The target is the N-terminal domain of a DNA circularisation protein from Oscillospiraceae.

Target sequence: MANTMQFNGFAFRYNPRKIEIGYSKTVKIIDMPFSAPIIQELGVRPRVIKGEGELFGADCIAQFERLQAEFLRNGSGRLLSPLCPPMYAFFTALKVIGEAGPLLLRYAFEFVEDKEAETSMNTQYAVVNGRAVMPS

Starting binder, 77 residues: VISIDFEEEFRKRLEGLSKEERIRYFKKLIRRARERGSPELRRIVRNYEERGADYTTFERLAFVLFNVYWSRRLRAQ

Predicted complex (target, then binder):
């Protein structure tokens, strides 16, 4: 796991304020006359990594432009995050939420796991939320 | 869903602190960044000091420094 989120050549100077990993399955629901529906599991979907945060500094627009350049690149890239082991992921969404001040640009993003690039089905979760401790 | 919310953790750290106590804490974060921060982090602090700032910008700088520090602790097992 990485301390700070990074995608390809772009390293966040500090982590997004919120990062989450979503898991889902695809199912098919078949309605039946006079009986309960049948549910078919079609598979586990690629993980979706979402987040939001801000870029801070006088160069926040330049920072965003570098992030946007990675969004515009074709194909998947190497995603490092504090929540999970490194993976290849498509950068599928990027938006500006607005400026909150002269040194601040707010953003949101979405990455989708590139399961084709995985070398193994052996995926591990390393840490739960409660393991991170602020020094006091 | 597995998530991290750094801003929520910052708010928890400030919980129960007066405005004066918060200011002292923010100054501590800035002092730490000057003494032990990366070159990039020191540049951010310097830019803040050269340009002047209102309280809101001061608090957001403190959050940036908090986020960096707490992120390093995520790897301390």
């Amino acid at each position: 796991m990485a301390n700070t989120m990074q995608f390809n050549g772009f390293a966040f100077r500090y982590n997004p304020r919120k990062i989450e990993i979503g898991y889902s399955k695809t199912v098919k629901i078949i309605d039946m006359p006079f009986s309960a529906p049948i549910i078919q599991e079609l598979g586990v979907r690629p993980r979706v990594i979402k987040g939001e945060g801000e870029l801070f500094g006088a160069d926040c627009i330049a920072q965003f432009e570098r992030l946007q350049a990675e969004f515009l690149r074709n194909g998947s890239g190497r995603l490092l995050s504090p929540l999970c082991p490194p993976m290849y992921a498509f950068f599928t969404a990027l938006k500006v939420i607005g400026e909150a001040g002269p040194l601040l640009l707010r953003y949101a993003f979405e990455f989708v796991e590139d399961k084709e690039a995985e070398t193994s089905m052996n995926t591990q979760y390393a840490v739960v939320n409660g393991r991170a401790v602020m020094p006091s | 869903v597995i998530s991290i919310d750094f801003e929520e953790e910052f708010r928890k750290r400030l919980e129960g602190l007066s405005k004066e106590e918060r200011i002292r804490y923010f100054k501590k974060l800035i002092r730490r960044a000057r003494e032990r921060g990366s070159p990039e982090l020191r540049r951010i602090v310097r830019n803040y000091e050269e340009r002047g700032a209102d309280y809101t910008t001061f608090e957001r700088l403190a959050f940036v420094l908090f986020n960096v520090y707490w992120s390093r602790r995520l790897r301390a097992q």

The target's site combines a strand edge, from Arg17 to Ile21, with neighbouring loops bearing Arg13, Tyr14, Asn15 and Phe56. The binder's N-terminal segment pairs with that edge, and its third and fourth helices lie against the loops. Structures and outcomes are all computed, with each effect judged by comparing predicted interfaces. Each variant is built on the baseline, the best design up to that point.

## Position 44

Replacing binder Ile44 with Ala is predicted to weaken binding. In the third helix, Ile44 rests against target Phe56, and with Ala the binder has no reliable placement. A methyl group is probably too small to cover the ring. Ile stays.

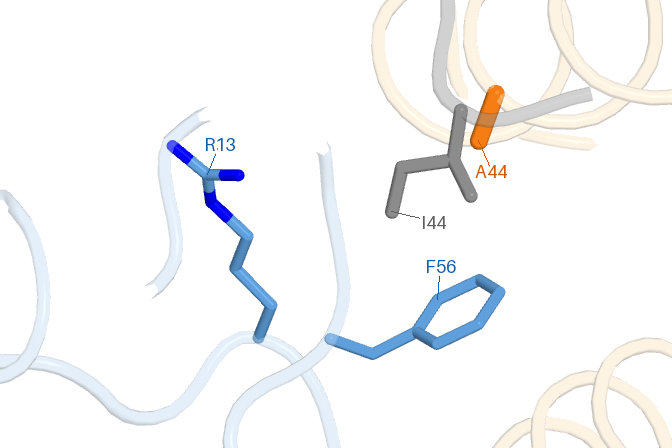
Ile44 to Ala near target Arg13 and Phe56, with the old side chain gray, the new one orange and target residues blue. Throughout, dashed lines are the polar contacts of just the one model drawn; the text counts only contacts that most of the models share.

## Position 47

With Asn47 to Asp, the binder is predicted to bind far more tightly. Asn, also in the third helix, has no lasting contact, whereas Asp lies against target Gly57 and Ala58 and hydrogen bonds to the Ala58 backbone. Binder Tyr48 also reaches target Phe56, while binder Asn67 loses some packing. A carboxylate is a good partner for a backbone NH, which may outweigh repulsion from nearby target Asp59. This becomes the baseline.

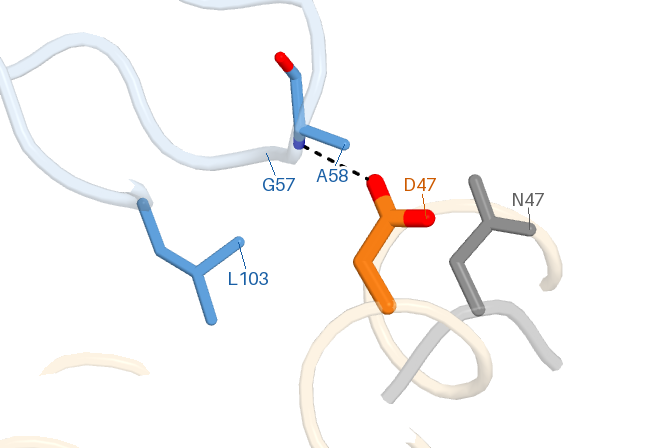
Asn47 to Asp, with target Gly57, Ala58 and Leu103.

## Position 40

Glu40 to Gly ranks lower. The third-helix glutamate lies along target Arg13 and forms a salt bridge with it, and Gly keeps neither contact. Glycine's flexibility may also loosen the helix. Glu is retained.

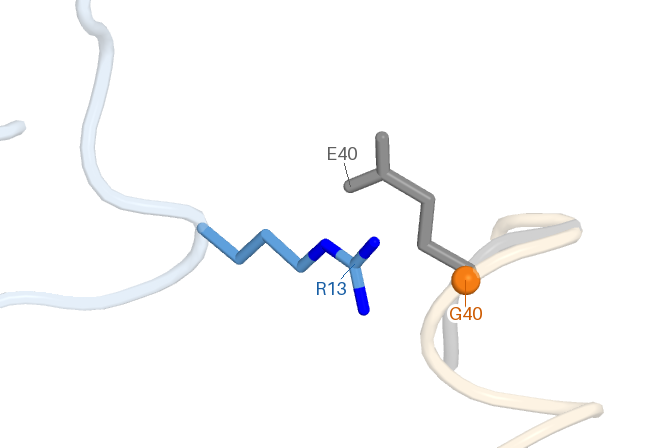
Glu40 to Gly beside target Arg13.

## Positions 6, 44 and 47

Together, Phe6 to Glu, Ile44 to Leu and Asp47 to His are predicted to destabilize the complex greatly. No dependable pose emerges. The set removes the first-helix ring lying on target Asn15 and Arg17, reshapes the side chain on target Phe56 and gives up the carboxylate at target Ala58. Any of these could be responsible, and none is kept.

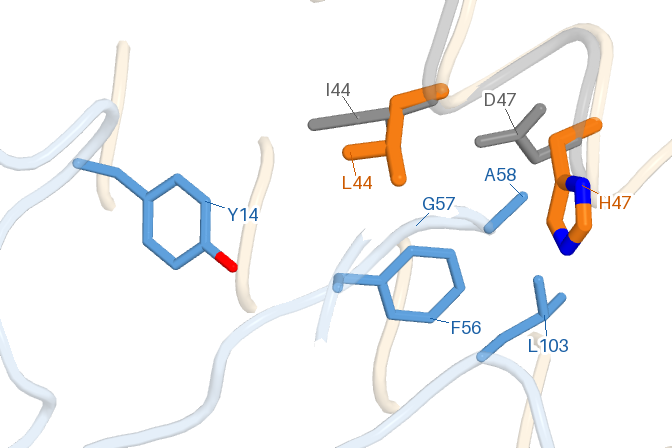
Asp47 to His and Ile44 to Leu, overlaid on the baseline pose near target Tyr14, Phe56 and Ala58.

## Positions 1, 2, 51 and 60

A variant with Val1 to Ala, Ile2 to Leu, Arg51 to Gln and Arg60 to Lys is predicted to bind worse. Leu2 and Gln51 add contacts with target Tyr23 and Pro102, respectively, but Ala1 leaves target Glu20. In the fourth helix, Lys60 lacks the arginine's salt bridge to target Glu54 and its contact with target Phe56, a ring that binder Tyr48 also leaves. These losses plausibly outweigh the gains, and the baseline stands.

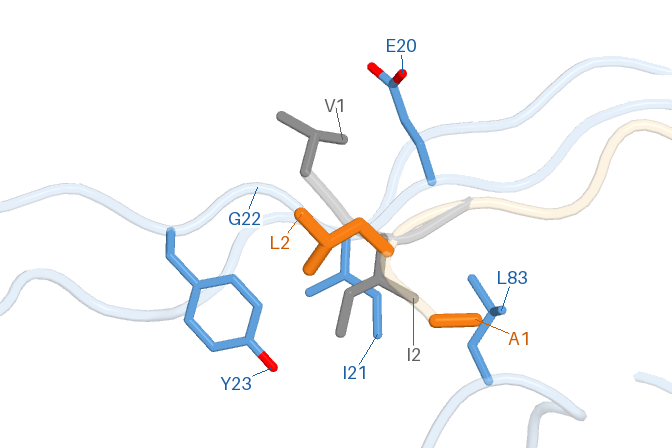
Ile2 to Leu and Val1 to Ala, with target Glu20, Ile21, Tyr23 and Leu83.

## Position 7

Glu7 to Asp ranks about level with the baseline. Glu, in the first helix, only grazes target Arg17, while Asp meets it in a salt bridge. Binder Arg60 meanwhile slips off target Phe56, perhaps cancelling the gain. Glu stays.

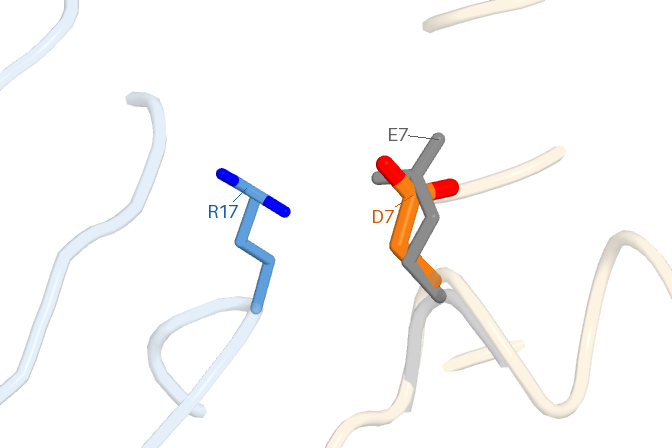
Glu7 to Asp beside target Arg17.

## Positions 4, 40 and 61

Combining Ile4 to Leu, Glu40 to Lys and Leu61 to Ile is predicted to weaken binding. Leu4, in the binder's strand, still touches target Pro82 and Leu83, and Ile61 still meets target Phe56. Lys40, however, trades the salt bridge to target Arg13 for a glancing contact, and binder Asp47 loses its packing against target Gly57 and Ala58. The charge reversal is a reasonable suspect, though it is not isolated. The set is dropped.

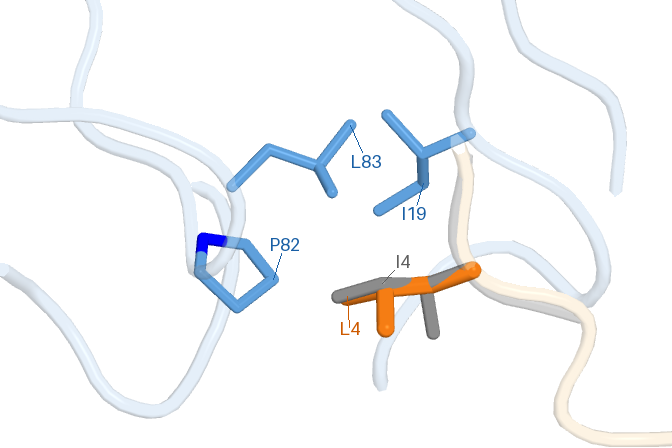
Ile4 to Leu, with target Ile19, Pro82 and Leu83.

## Positions 2, 6, 51 and 57

The variant carrying Ile2 to Asn, Phe6 to Tyr, Arg51 to Glu and Thr57 to Leu is predicted to bind better. Asn2 keeps the backbone hydrogen bond to target Ile21, which needs no particular side chain. Tyr6 preserves the ring's contacts and adds a hydrogen bond to target Asn15. Glu51 touches target Pro102 as well as Leu103, and Leu57 spans target Phe56 and Leu103, a greasy surface that should suit it better than Thr. The credit cannot be divided, and all four enter the baseline.

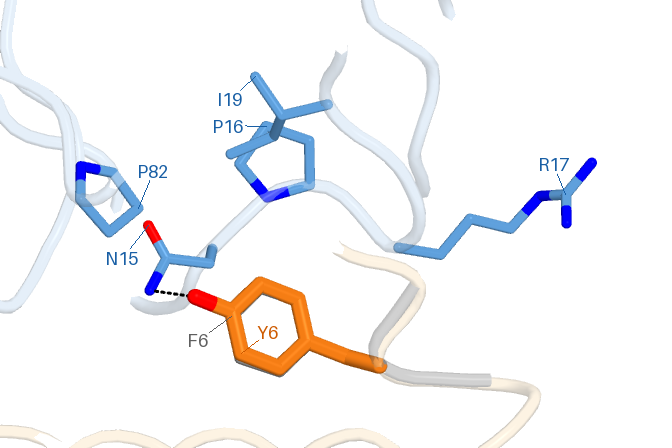
Phe6 to Tyr, with target Asn15, Pro16 and Arg17.

## Positions 4, 6, 47 and 72

Ile4 to Val, Tyr6 to Glu, Asp47 to Val and Arg72 to Tyr together rank far lower. The model cannot place this binder with confidence. Arg72 only brushes target Asn3, so likelier causes are the missing ring at position 6, the shorter side chain at 4, or the inability of Val47's side chain to hydrogen bond to target Ala58. The baseline is unchanged.

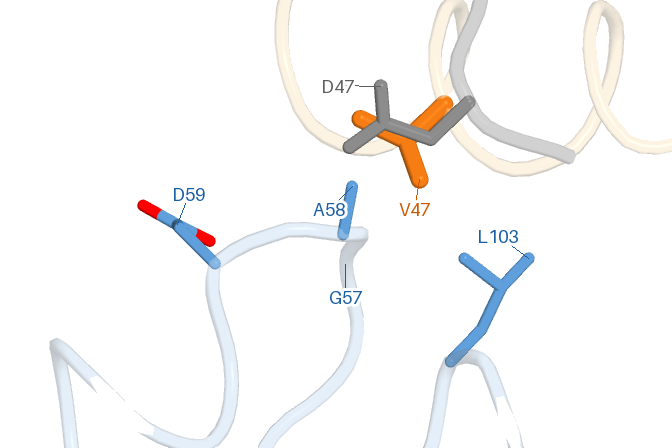
Asp47 to Val, overlaid on the baseline pose near target Gly57, Ala58 and Asp59.

## Positions 4, 57 and 60

With Ile4 to Val, Leu57 to Gln and Arg60 to His, the binder is predicted to bind much more weakly. Its position is again uncertain. Gln puts a polar group where Leu covers target Phe56 and Leu103, His is shorter and usually uncharged where Arg pairs with target Glu54, and Val offers less to target Pro82 and Leu83. These are possible causes only, and the variant is discarded.

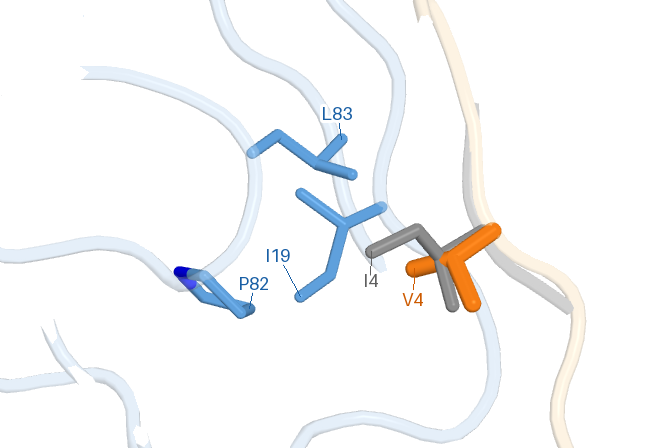
Ile4 to Val, with target Ile19, Pro82 and Leu83.

## Positions 4, 57 and 60 again

Ile4 to Tyr, Leu57 to Thr and Arg60 to Glu are jointly predicted to weaken binding sharply. Tyr4 keeps the isoleucine's contacts, and Glu60 swaps target Glu54 for a salt bridge with target Arg106. But binder residues 48, 57 and 60 all lose touch with target Phe56, suggesting that new ion pairs do not make up for uncovering this ring. Nothing carries forward.

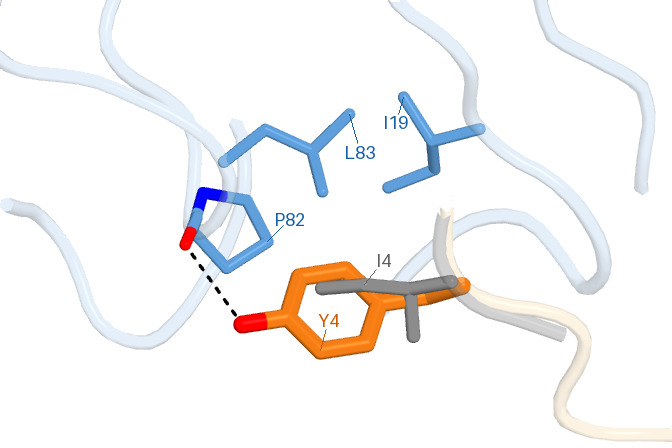
Ile4 to Tyr, with target Ile19, Pro82 and Leu83.

## Positions 2, 44, 47 and 48

The combination of Asn2 to Ile, Ile44 to Leu, Asp47 to Glu and Tyr48 to Phe ranks lower. Ile2 and Leu44 preserve their predecessors' contacts. The longer Glu47 still hydrogen bonds to target Ala58 but leaves Gly57, and both Phe48 and binder Arg60 come off target Phe56. A looser fit around this loop may be the cost, and the baseline holds.

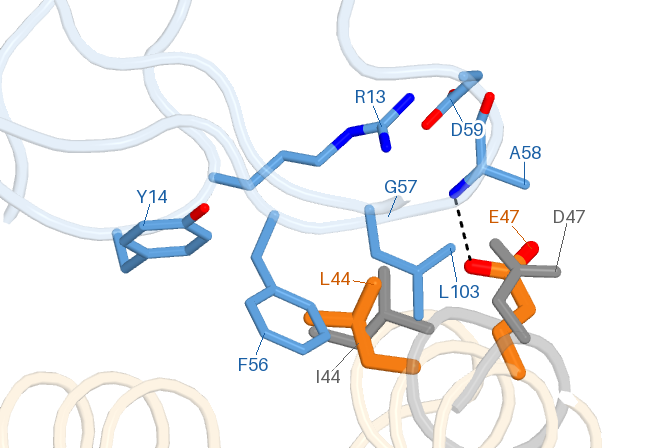
Asp47 to Glu and Ile44 to Leu, with target Phe56, Gly57, Ala58 and Leu103.

## Positions 54, 63 and 64

Asp54 to Ser, Phe63 to Ala and Val64 to Ile are together predicted to strengthen binding. Binder position 54 lies in a loop and makes no lasting contact either way. In the fourth helix, Ala63 gives up the contact with target Arg17, while Ile64 brings an extra carbon to target Tyr14 and Phe56, possibly filling that space better. Binder Glu7 gains a backbone hydrogen bond to target Arg17, and binder Arg60 shifts from target Phe56 toward Glu54. Salt bridges to target Arg13 and Arg17 disappear, so the contacts explain the gain only partly. This is the new baseline.

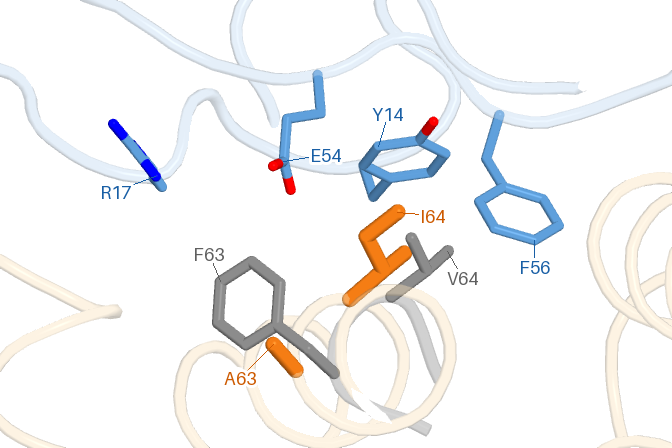
Val64 to Ile and Phe63 to Ala, with target Tyr14, Arg17, Glu54 and Phe56.

## Position 43

Arg43 to Glu leaves predicted binding essentially unchanged. In the third helix, Arg sits near target Arg13 and Glu near target Asp59, so one repulsion seems to replace another. Arg stays.

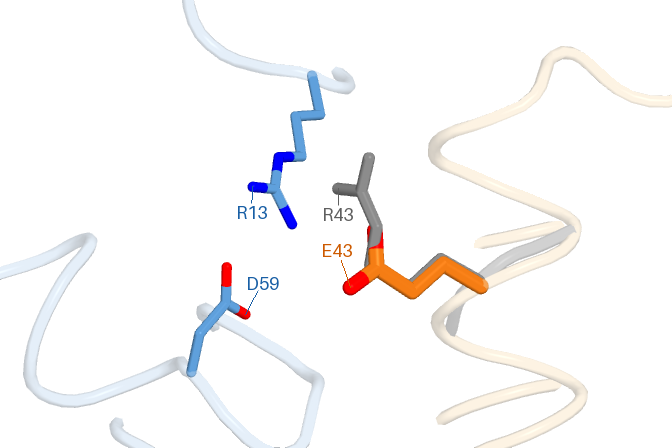
Arg43 to Glu, with target Arg13 and Asp59.

## Positions 5, 6, 47 and 51

A variant with Asp5 to Ala, Tyr6 to Glu, Asp47 to Glu and Glu51 to Asn is predicted to bind far worse. It finds no trustworthy pose. The replaced residues contact target Lys18, Asn15, Ala58 and Pro102, among others. Glu47 allowed a defined pose earlier, whereas no variant with Glu6 has one, which casts suspicion on the lost ring. The set is not kept.

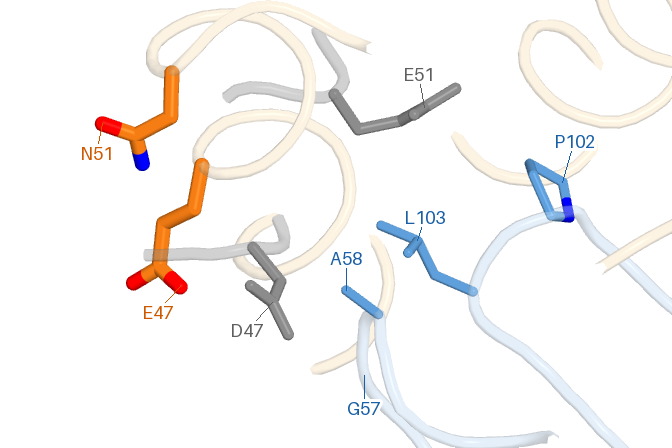
Asp47 to Glu and Glu51 to Asn, with target Gly57, Ala58, Pro102 and Leu103.

## Positions 6, 47, 61 and 75

Tyr6 to Gly, Asp47 to Leu, Leu61 to Val and Arg75 to Gln collectively rank much lower. The binding mode is unresolved. The ring on target Asn15 and the carboxylate at target Ala58 both go, while the side chains facing target Phe56 and Asn3 shrink. No single cause can be picked out, and the baseline stays.

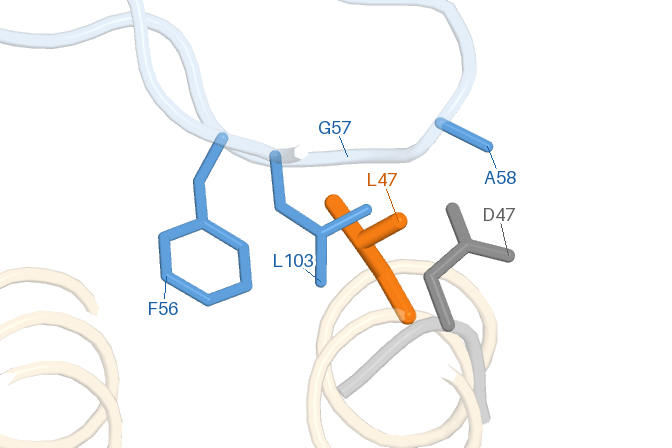
Asp47 to Leu, overlaid on the baseline pose near target Phe56, Gly57, Ala58 and Leu103.

## What the target wants

The best design is the baseline established by Ser54, Ala63 and Ile64. It ranks far above the start, and its interface is predicted with confidence.

Final sequence: VNSIDYEEEFRKRLEGLSKEERIRYFKKLIRRARERGSPELRRIVRDYEEEGASYTLFERLAAILFNVYWSRRLRAQ

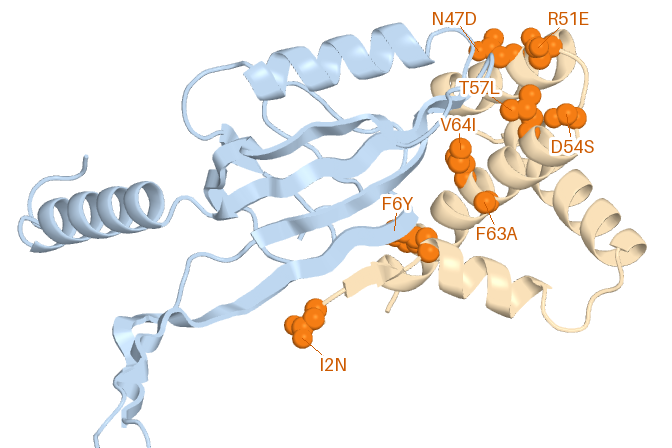
The final complex, with the target pale blue, the binder pale orange and side chains that differ from the start as orange spheres.

The predictions favor surrounding target Phe56 with substantial hydrophobic or aromatic side chains, here binder Ile44, Tyr48, Leu57, Leu61 and Ile64. They most clearly favor Asp47, a short hydrogen bond acceptor against the target's Ala58 backbone. At the strand edge, they favor backbone pairing with target Ile19 and Ile21, binder Ile4 against target Pro82 and Leu83, and a ring at binder position 6 over target Asn15 and Arg17. Binder Glu40 suits target Arg13, and binder Arg60 suits target Glu54.

They disfavor Ala at binder position 44 and Gly at 40. Removing the ring at 6 or replacing Asp47 or Arg60 also looks risky, though that evidence comes only from combined replacements. Exchanging acids at 7 or reversing the charge at 43 brings no predicted benefit.